Biochemist: Our target is the beta-lactamase hydrolase-like protein from Mucilaginibacter, or perhaps one domain of it. Here are the two chains we start from.
Target sequence: MLACSGQPSEGQLSLIAAEGYRVIINLGLADGKYALADEAASVKQSGMNYHHIPVQFDDPHINELTAFFEIMNLHKSDKTLVHCAANYRASAFTGLYLFSTGQLNEDEMLSFIQDVWQPDTIWDQFIEESMEFIKRT
Starting binder, an 87-residue minibinder: NKEGEDSLRLAIKLLKYSMREKGIKEKYIEIAVKIIELIYAGKVEEARKIAEKYRGNKDVFFVLREIGIYKAPPPNSELRKLLEEFQ

A model of the two together, with the target as the first chain:
């Protein structure tokens, strides 16, 4: 079970935990405009597991995606929320994960991401490179 | 499906929490949430009728814009069309 979103507030983390989510993966920057003061502590207080893979919005990398896949596979039995600041990075990584597991085909994955936002040139290229990487492996 | 329904349910709970914290009246939160639920159920014309009735209502359309923080709107989406036409 998997969801993606923008930055949850402190109070919203309790609602997420109450919905049975056990894992939070933050793809945002720790010093971002909407970042919590200490998200790791806040997530732990809500009884959830926390992972942070900071992704620069203008410079995403395949090794960040593969680190994300490893965490997703570690927690595949858990309800997981993937977030960033505005759901742009989170929806892209989540769509690519669902493509990598065969849950979405290429067109469905592109639609999943495009439902959230129109990727810019950097993200169009990253998504395409990521698809090619996934297909080779 | 059940996973899409669970994701939307969480998004609506997070949205309502945030809108209440911002002081938006429960009436307008519920109207916006109804529009969202109708869109995701494929009942676009019913959603459009409600959006038209509340054309220009700043609170309803603020809530409608904010769902995107918590869940991707549908593609080419009827929600975005509603915002462009009625907000």
């Amino acid at each position: 079970m998997l969801a993606c979103s923008g930055q949850p507030s402190e109070g919203q983390l309790s609602l997420i935990a109450a919905e049975g989510y056990r894992v939070i993966i933050n793809l945002g920057l720790a010093d971002g405009k909407y970042a919590l003061a200490d998200e790791a502590a806040s997530v732990k207080q809500s009884g959830m597991n926390y992972h942070h893979i900071p992704v620069q919005f203008d410079d995403p990398h395949i090794n960040e995606l593969t680190a994300f896949f490893e965490i997703m596979n570690l927690h595949k039995s858990d309800k997981t929320l993937v977030h960033c600041a505005a759901n742009y990075r989170a929806s892209a990584f989540t769509g690519l994960y669902l493509f990598s597991t065969g849950q979405l085909n290429e067109d469905e994955m592109l639609s999943f991401i495009q439902d959230v936002w129109q990727p810019d040139t950097i993200w169009d290229q990253f998504i395409e490179e990521s698809m090619e990487f996934i297909k080779r492996t | 499906n059940k996973e899409g329904e669970d994701s939307l349910r969480l998004a609506i709970k997070l949205l309502k929490y945030s809108m209440r914290e911002k002081g938006i009246k429960e009436k307008y939160i519920e109207i916006a949430v109804k529009i969202i639920e109708l869109i995701y159920a494929g009942k676009v014309e019913e959603a459009r009728k409600i959006a038209e009735k509340y054309r220009g209502n700043k609170d309803v359309f603020f809530v409608l814009r904010e769902i995107g923080i918590y869940k991707a709107p549908p593609p080419n989406s009827e929600l975005r069309k509603l915002l462009e036409e009625f907000q």

Biochemist: Where does the binder sit?

Structural biologist: Mostly along one target helix. Helix 1 of the binder lies against target residues G11, Q12, L15, I16 and E19, with Y21 just beyond. Binder L10, L14 and Y17 supply the nonpolar and aromatic contacts there, while R9 and K13 form salt bridges with target E19. Nearer the start of helix 1, E3 and D6 rest on target M1. The second contact area is the end of helix 4 and the loop after it: I69 pairs backbone to backbone with target G6, Y70 hydrogen-bonds to target Q12, and P73 touches target D115. R80, in helix 5, hydrogen-bonds to the backbone of D115. All of this, poses and binding effects alike, comes from structure-based computation; nothing here has been measured.

Biochemist: Take K71Y first, in the loop after helix 4. Would it leave the binder binding the target any differently from the parent sequence?

Structural biologist: No, the prediction is essentially unchanged, so the parent sequence keeps K71. That lysine only grazes target N87, and the tyrosine only grazes target C4. Swapping one slight contact for another probably explains why so little changes.

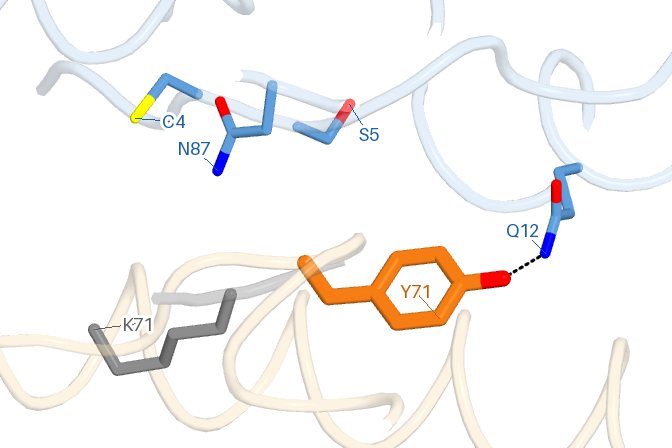
Close-up of K71Y, with the old side chain in gray, the new one in orange and target residues C4, S5, Q12 and N87 in blue. Dashes in these pictures mark polar contacts in a single prediction; only those that persist from model to model count as bonds in the text.

Biochemist: Next, a pair in helix 1: K13T + L14I. Does binding survive it intact?

Structural biologist: No, it is predicted to weaken greatly, and the parent sequence stays as it is. K13 pairs its positive charge with target E19, and L14 nestles among Q12, L15 and I16 while its backbone hydrogen-bonds to Q12. With both substitutions, the model no longer places the binder reliably. Threonine cannot replace lysine's charge, which may contribute, but the pair doesn't show which substitution does the harm.

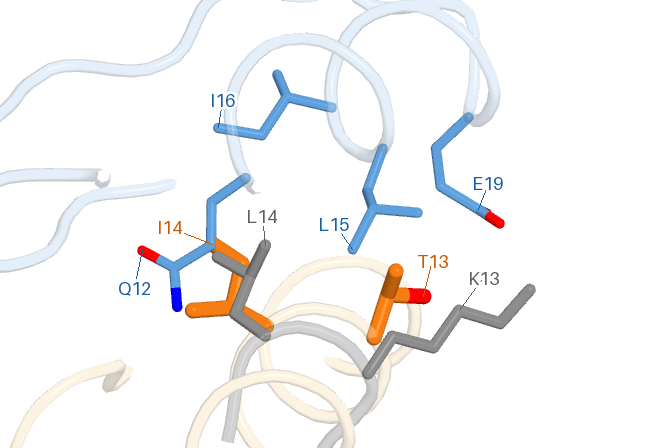
Close-up of L14I and K13T, with target residues Q12, L15, I16 and E19.

Biochemist: G68K puts a long, charged side chain near the end of helix 4. Is complex formation with the target favoured or disfavoured by it?

Structural biologist: Favoured, according to the prediction, so K68 joins the parent sequence. G68 has only a slight contact with target N87. K68 lies against target V116, and its backbone hydrogen-bonds to N87, as does that of neighbouring I69. The likely gain is reach: lysine has a side chain to lay on the target, and glycine has none.

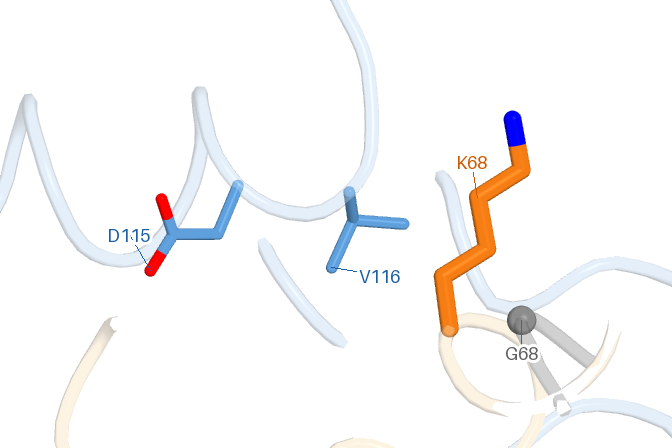
Close-up of G68K, with target residues D115 and V116.

Biochemist: Now L10F, in helix 1. Would the binder bind the target any differently from the parent sequence?

Structural biologist: No, essentially the same binding is predicted, and L10 stays. Both side chains contact target I16, E19 and Y21. Phenylalanine is also nonpolar, which presumably lets it fill the same role. Elsewhere, K13 loses some of its contact with E19, and I69 loses its backbone hydrogen bond to N87, without a clear net cost.

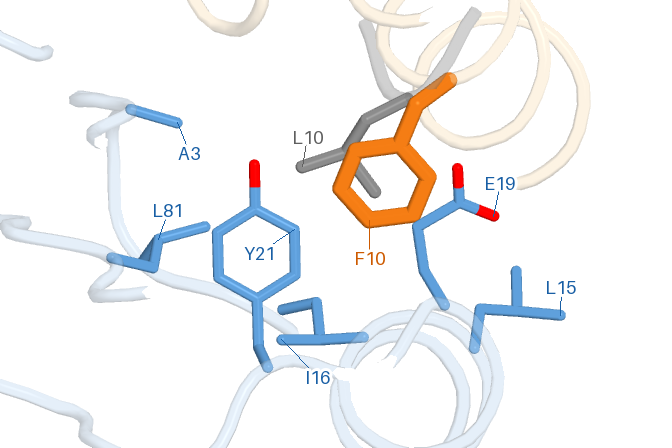
Close-up of L10F, with target residues A3, L15, I16, E19, Y21 and L81.

Biochemist: What about L10Y + K71E, one substitution in helix 1 and one in the loop? Does binding survive intact?

Structural biologist: No, a large loss is predicted, and neither substitution is kept. In the parent sequence, L10 covers I16, E19 and Y21, while K71 now touches target F112 and V116 and forms a salt bridge with D115. The modelled variant has no dependable placement on the target. Glutamate would set a negative charge near negative D115, a plausible part of the problem, but the two effects can't be separated.

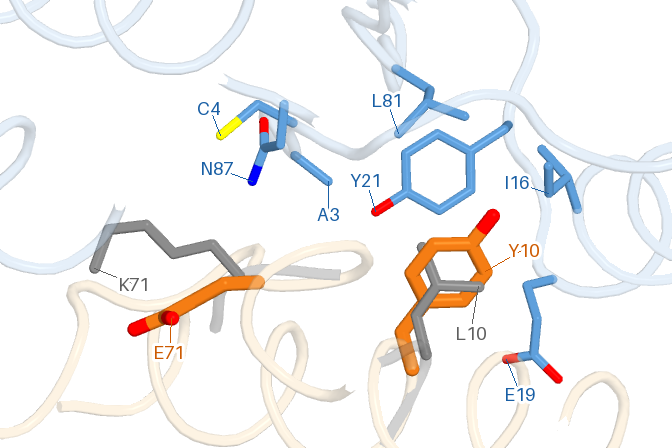
Close-up of L10Y and K71E, with target residues A3, C4, I16, E19, Y21, L81 and N87.

Biochemist: E3V swaps a charged residue for a nonpolar one near the start of helix 1. Is complex formation favoured or disfavoured?

Structural biologist: Neither; the predicted binding is about the same, and E3 remains. E3 leans on target M1, whereas V3 has no lasting contact with the target. S7, one turn along, picks up a contact with target A3, which may offset the loss.

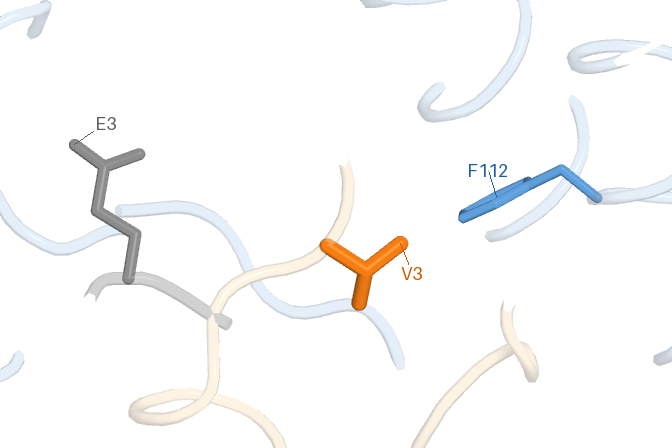
Close-up of E3V, with the old binder laid onto the new pose and target residue F112 drawn.

Biochemist: Y17H + P73Y changes helix 1 and the loop together. Would this variant bind the target any differently from the parent sequence?

Structural biologist: No, no real difference is predicted, so Y17 and P73 stay. H17 still covers target G11, Q12 and L15, as Y17 does. In the loop, P73 touches F112, and Y73 extends that contact to L98 and L104. The larger aromatic ring probably accounts for the wider contact, yet the pair as a whole gains nothing clear.

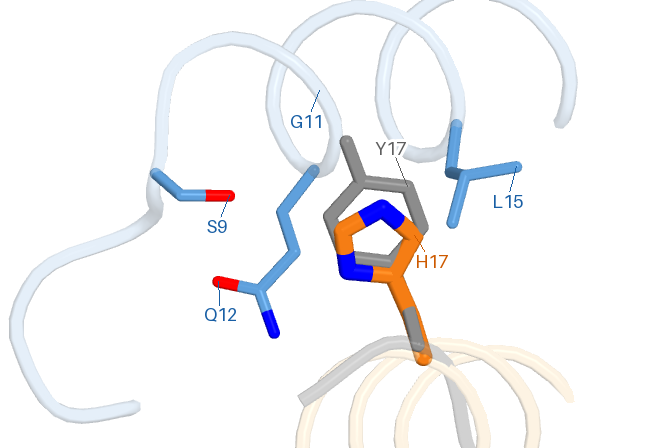
Close-up of Y17H, with target residues S9, G11, Q12 and L15.

Biochemist: Y17L + E21L puts two leucines on helix 1. Does binding survive intact?

Structural biologist: No, it is predicted to weaken, and the parent sequence is unchanged. L17 meets the same three target residues as Y17, and position 21 has no lasting target contact with either side chain. The contacts therefore don't explain the loss, nor do they show which leucine is responsible.

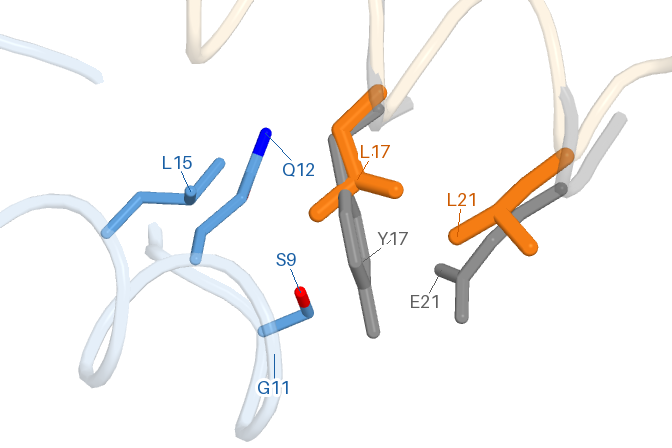
Close-up of Y17L and E21L, with target residues S9, G11, Q12 and L15.

Biochemist: Back to the loop for A72S + P73Q. Is complex formation favoured or disfavoured?

Structural biologist: Favoured, by prediction, and both substitutions enter the parent sequence. A72 has no lasting contact with the target, while S72 sits against A3 and C4. P73 rests on F112, and Q73 only brushes it. The backbone of K71 also gains a hydrogen bond to N87. Serine's small, polar side chain seems to suit this spot, though the pair was changed together and the credit can't be divided.

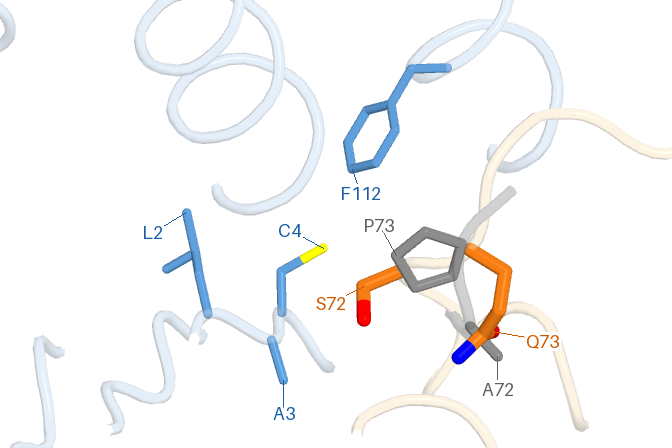
Close-up of A72S and P73Q, with target residues L2, A3, C4 and F112.

Biochemist: K13N + N76H pairs helix 1 with the later loop. Would it bind the target any differently from the parent sequence?

Structural biologist: Yes, more weakly, the model predicts, so K13 and N76 stay. N13 keeps a hydrogen bond to target E19 but not the salt bridge that K13 makes. At position 76, asparagine's backbone hydrogen bond to D115 gives way to a passing contact from histidine. K71's backbone bond to N87 and S72's contact with C4 also go. Losing the positive charge opposite E19 may matter, but N76H could share the blame.

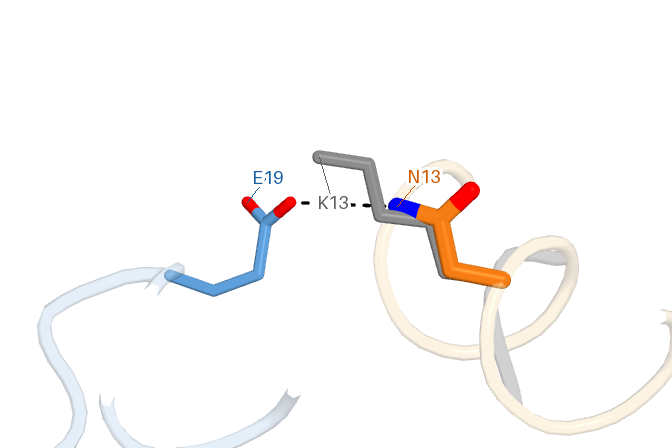
Close-up of K13N, with target residue E19.

Biochemist: K13W tests that position alone, with a large aromatic side chain. Does binding survive intact?

Structural biologist: No, it is predicted to weaken greatly, and K13 stays. W13 still lies against E19, but tryptophan is uncharged and the salt bridge is gone. S72 also loses its contact with C4. Contact with E19 evidently isn't enough in the model; the likely missing ingredient is lysine's positive charge.

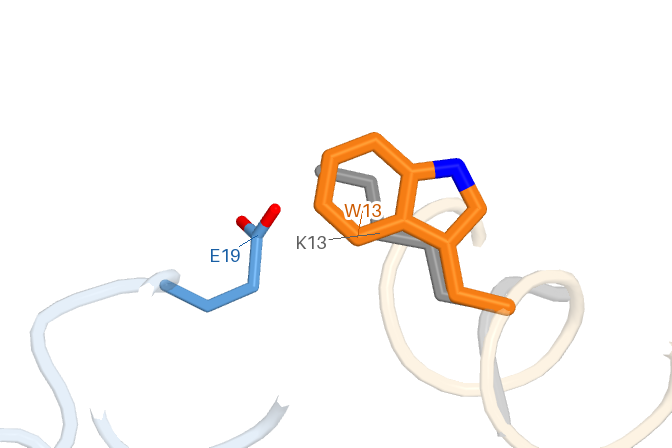
Close-up of K13W, with target residue E19.

Biochemist: E21K reverses a charge farther along helix 1. Is complex formation favoured or disfavoured?

Structural biologist: Disfavoured, according to the prediction, so E21 remains. E21 makes only a slight contact with target S9, and K21 makes no steady one. So small a change in contacts doesn't really account for the loss.

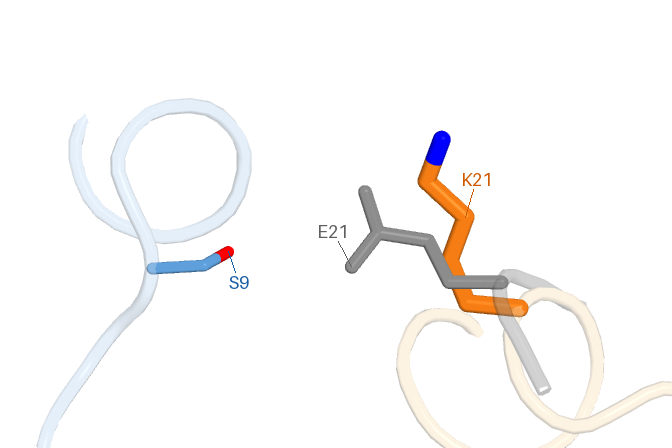
Close-up of E21K, with target residue S9.

Biochemist: L14V + P74L trims a helix 1 side chain and replaces a loop proline. Would it bind the target any differently from the parent sequence?

Structural biologist: Yes, much more weakly by prediction, and neither substitution is carried forward. L14 fits among Q12, L15 and I16, and P74 just touches D115. The variant's modelled placement is too uncertain to compare contacts. Valine is smaller than leucine and may fill that nonpolar site less well, but P74L could also be at fault.

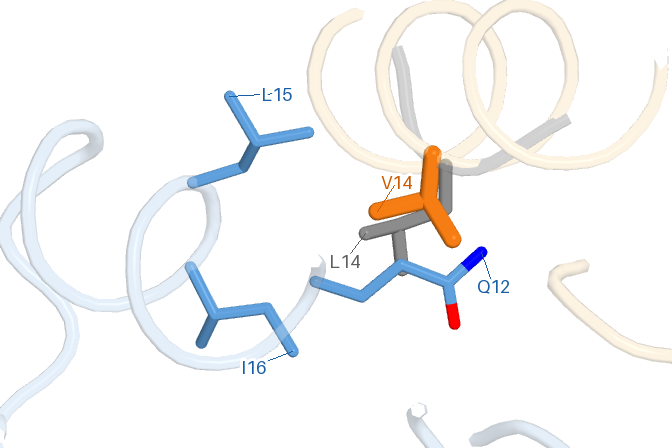
Close-up of L14V, with target residues Q12, L15 and I16.

Biochemist: Y17T is a single substitution at a position we've seen before. Does binding survive it intact?

Structural biologist: No, the prediction is weaker binding, and Y17 stays. T17 hydrogen-bonds to Q12 and touches L15, but no longer covers G11. Y70 also loses its hydrogen bond to Q12. Threonine is much smaller than tyrosine, so it probably covers too little of the target helix.

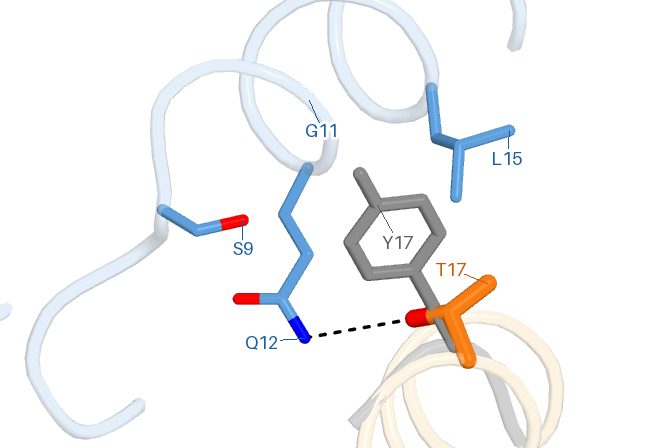
Close-up of Y17T, with target residues S9, G11, Q12 and L15.

Biochemist: Y17M + S18D changes two neighbours in helix 1. Is complex formation favoured or disfavoured?

Structural biologist: Favoured, in the computed ranking, so M17 and D18 join the parent sequence. M17 covers G11 and Q12, though not L15 as Y17 does. Position 18 stays at the edge of Q12 with either residue, and Y70 gains contact with Q12. Methionine's long, nonpolar side chain may suit this surface, but S18D came with it, so its own share is unknown.

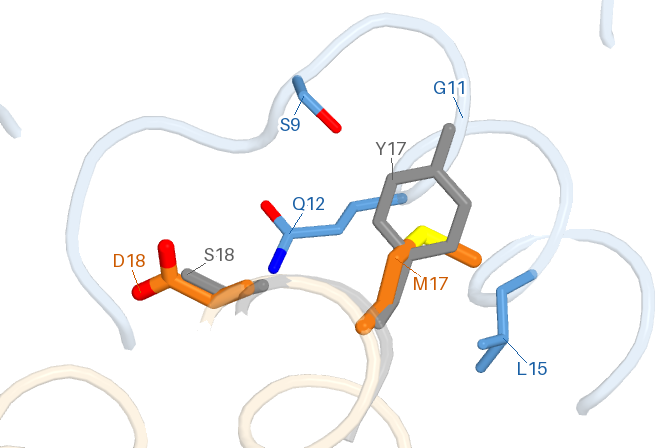
Close-up of Y17M and S18D, with target residues S9, G11, Q12 and L15.

Biochemist: I67M lies in helix 4. Would it leave the binder binding the target any differently from the parent sequence?

Structural biologist: Yes, more strongly, by prediction, and M67 is carried forward. Neither side chain has a steady contact with the target, so any effect must be indirect. D6 gains a salt bridge with target K79, S72 a hydrogen bond to the backbone of C4, and Q73 one to the backbone of L2. Against that, K71 loses its salt bridge with D115, P75 its contact with S111, and N76 its backbone hydrogen bond to D115. The contacts shift in both directions and don't settle the reason.

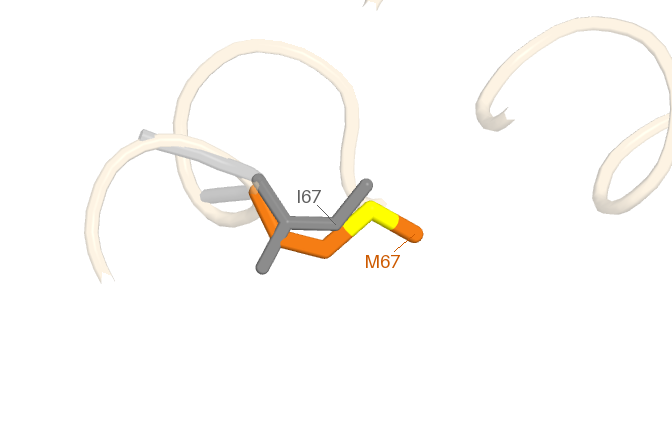
Close-up of I67M, with no target residue close enough to be drawn.

Biochemist: And S72E, back in the loop? Does binding survive intact?

Structural biologist: No, a large weakening is predicted, and S72 stays. S72 touches A3 and C4 and hydrogen-bonds to the backbone of C4; E72 turns to F112 instead. D6 loses M1, K13 loses L15, and K71 loses its backbone bond to N87. Glutamate is larger and charged, so it probably fits poorly where a small serine sits.

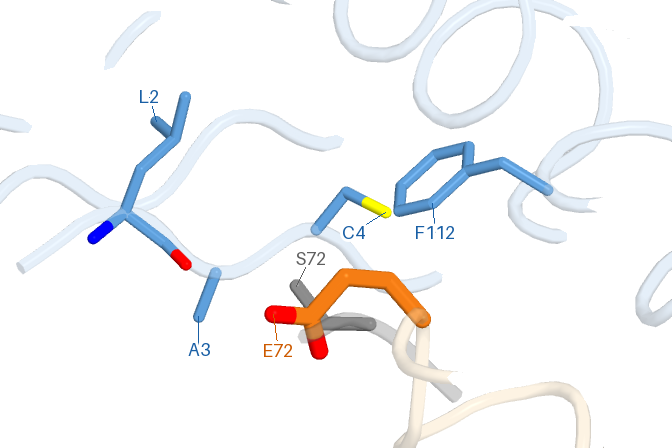
Close-up of S72E, with target residues L2, A3, C4 and F112.

Biochemist: So which design comes out best overall?

Structural biologist: The parent sequence as it stood before S72E. It carries Y17M, S18D, I67M, G68K, A72S and P73Q, and its predicted binding is far better than the starting binder's.
Best design: NKEGEDSLRLAIKLLKMDMREKGIKEKYIEIAVKIIELIYAGKVEEARKIAEKYRGNKDVFFVLREMKIYKSQPPNSELRKLLEEFQ

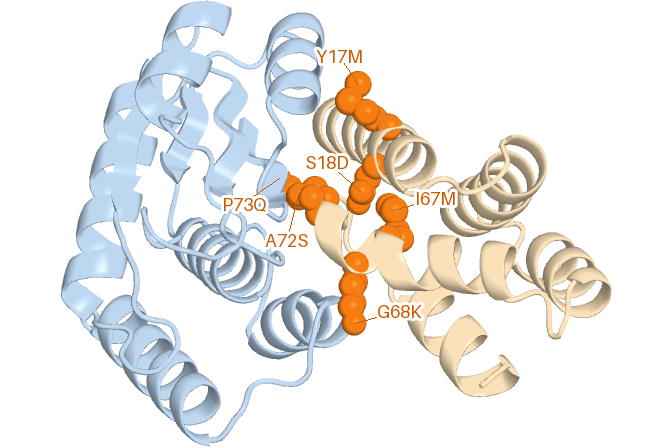
The whole final complex, with the target in pale blue, the binder in pale orange and the side chains that differ from the start as orange spheres.

Biochemist: What does this target want from a binder, then?

Structural biologist: Along helix 1, the predictions favor a positive charge at 13 to meet target E19; tryptophan alone there costs a great deal. R9 makes a salt bridge with E19 too, but was never varied. Position 10 accepts leucine or phenylalanine against I16 and Y21; tyrosine is doubtful, having failed alongside K71E. Leucine is the safe choice at 14, since both replacements came with heavy losses, though each had a partner. Position 17 wants a side chain that covers the target helix: methionine did best, together with S18D, while threonine alone is too small. Leucine also did worse there, but alongside E21L. Keep glutamate at 21, even though its contacts don't say why.

Biochemist: And the second contact area?

Structural biologist: There the predictions favor lysine over glycine at 68, to reach V116, and a small, polar serine at 72, beside A3 and C4. Avoid glutamate at 72. Position 73 seems more tolerant, though it never changed alone. A negative charge at 71 looks risky near D115, but that too was tested only in a pair. Methionine at 67 helps without touching the target, a reminder that contacts alone don't explain every prediction.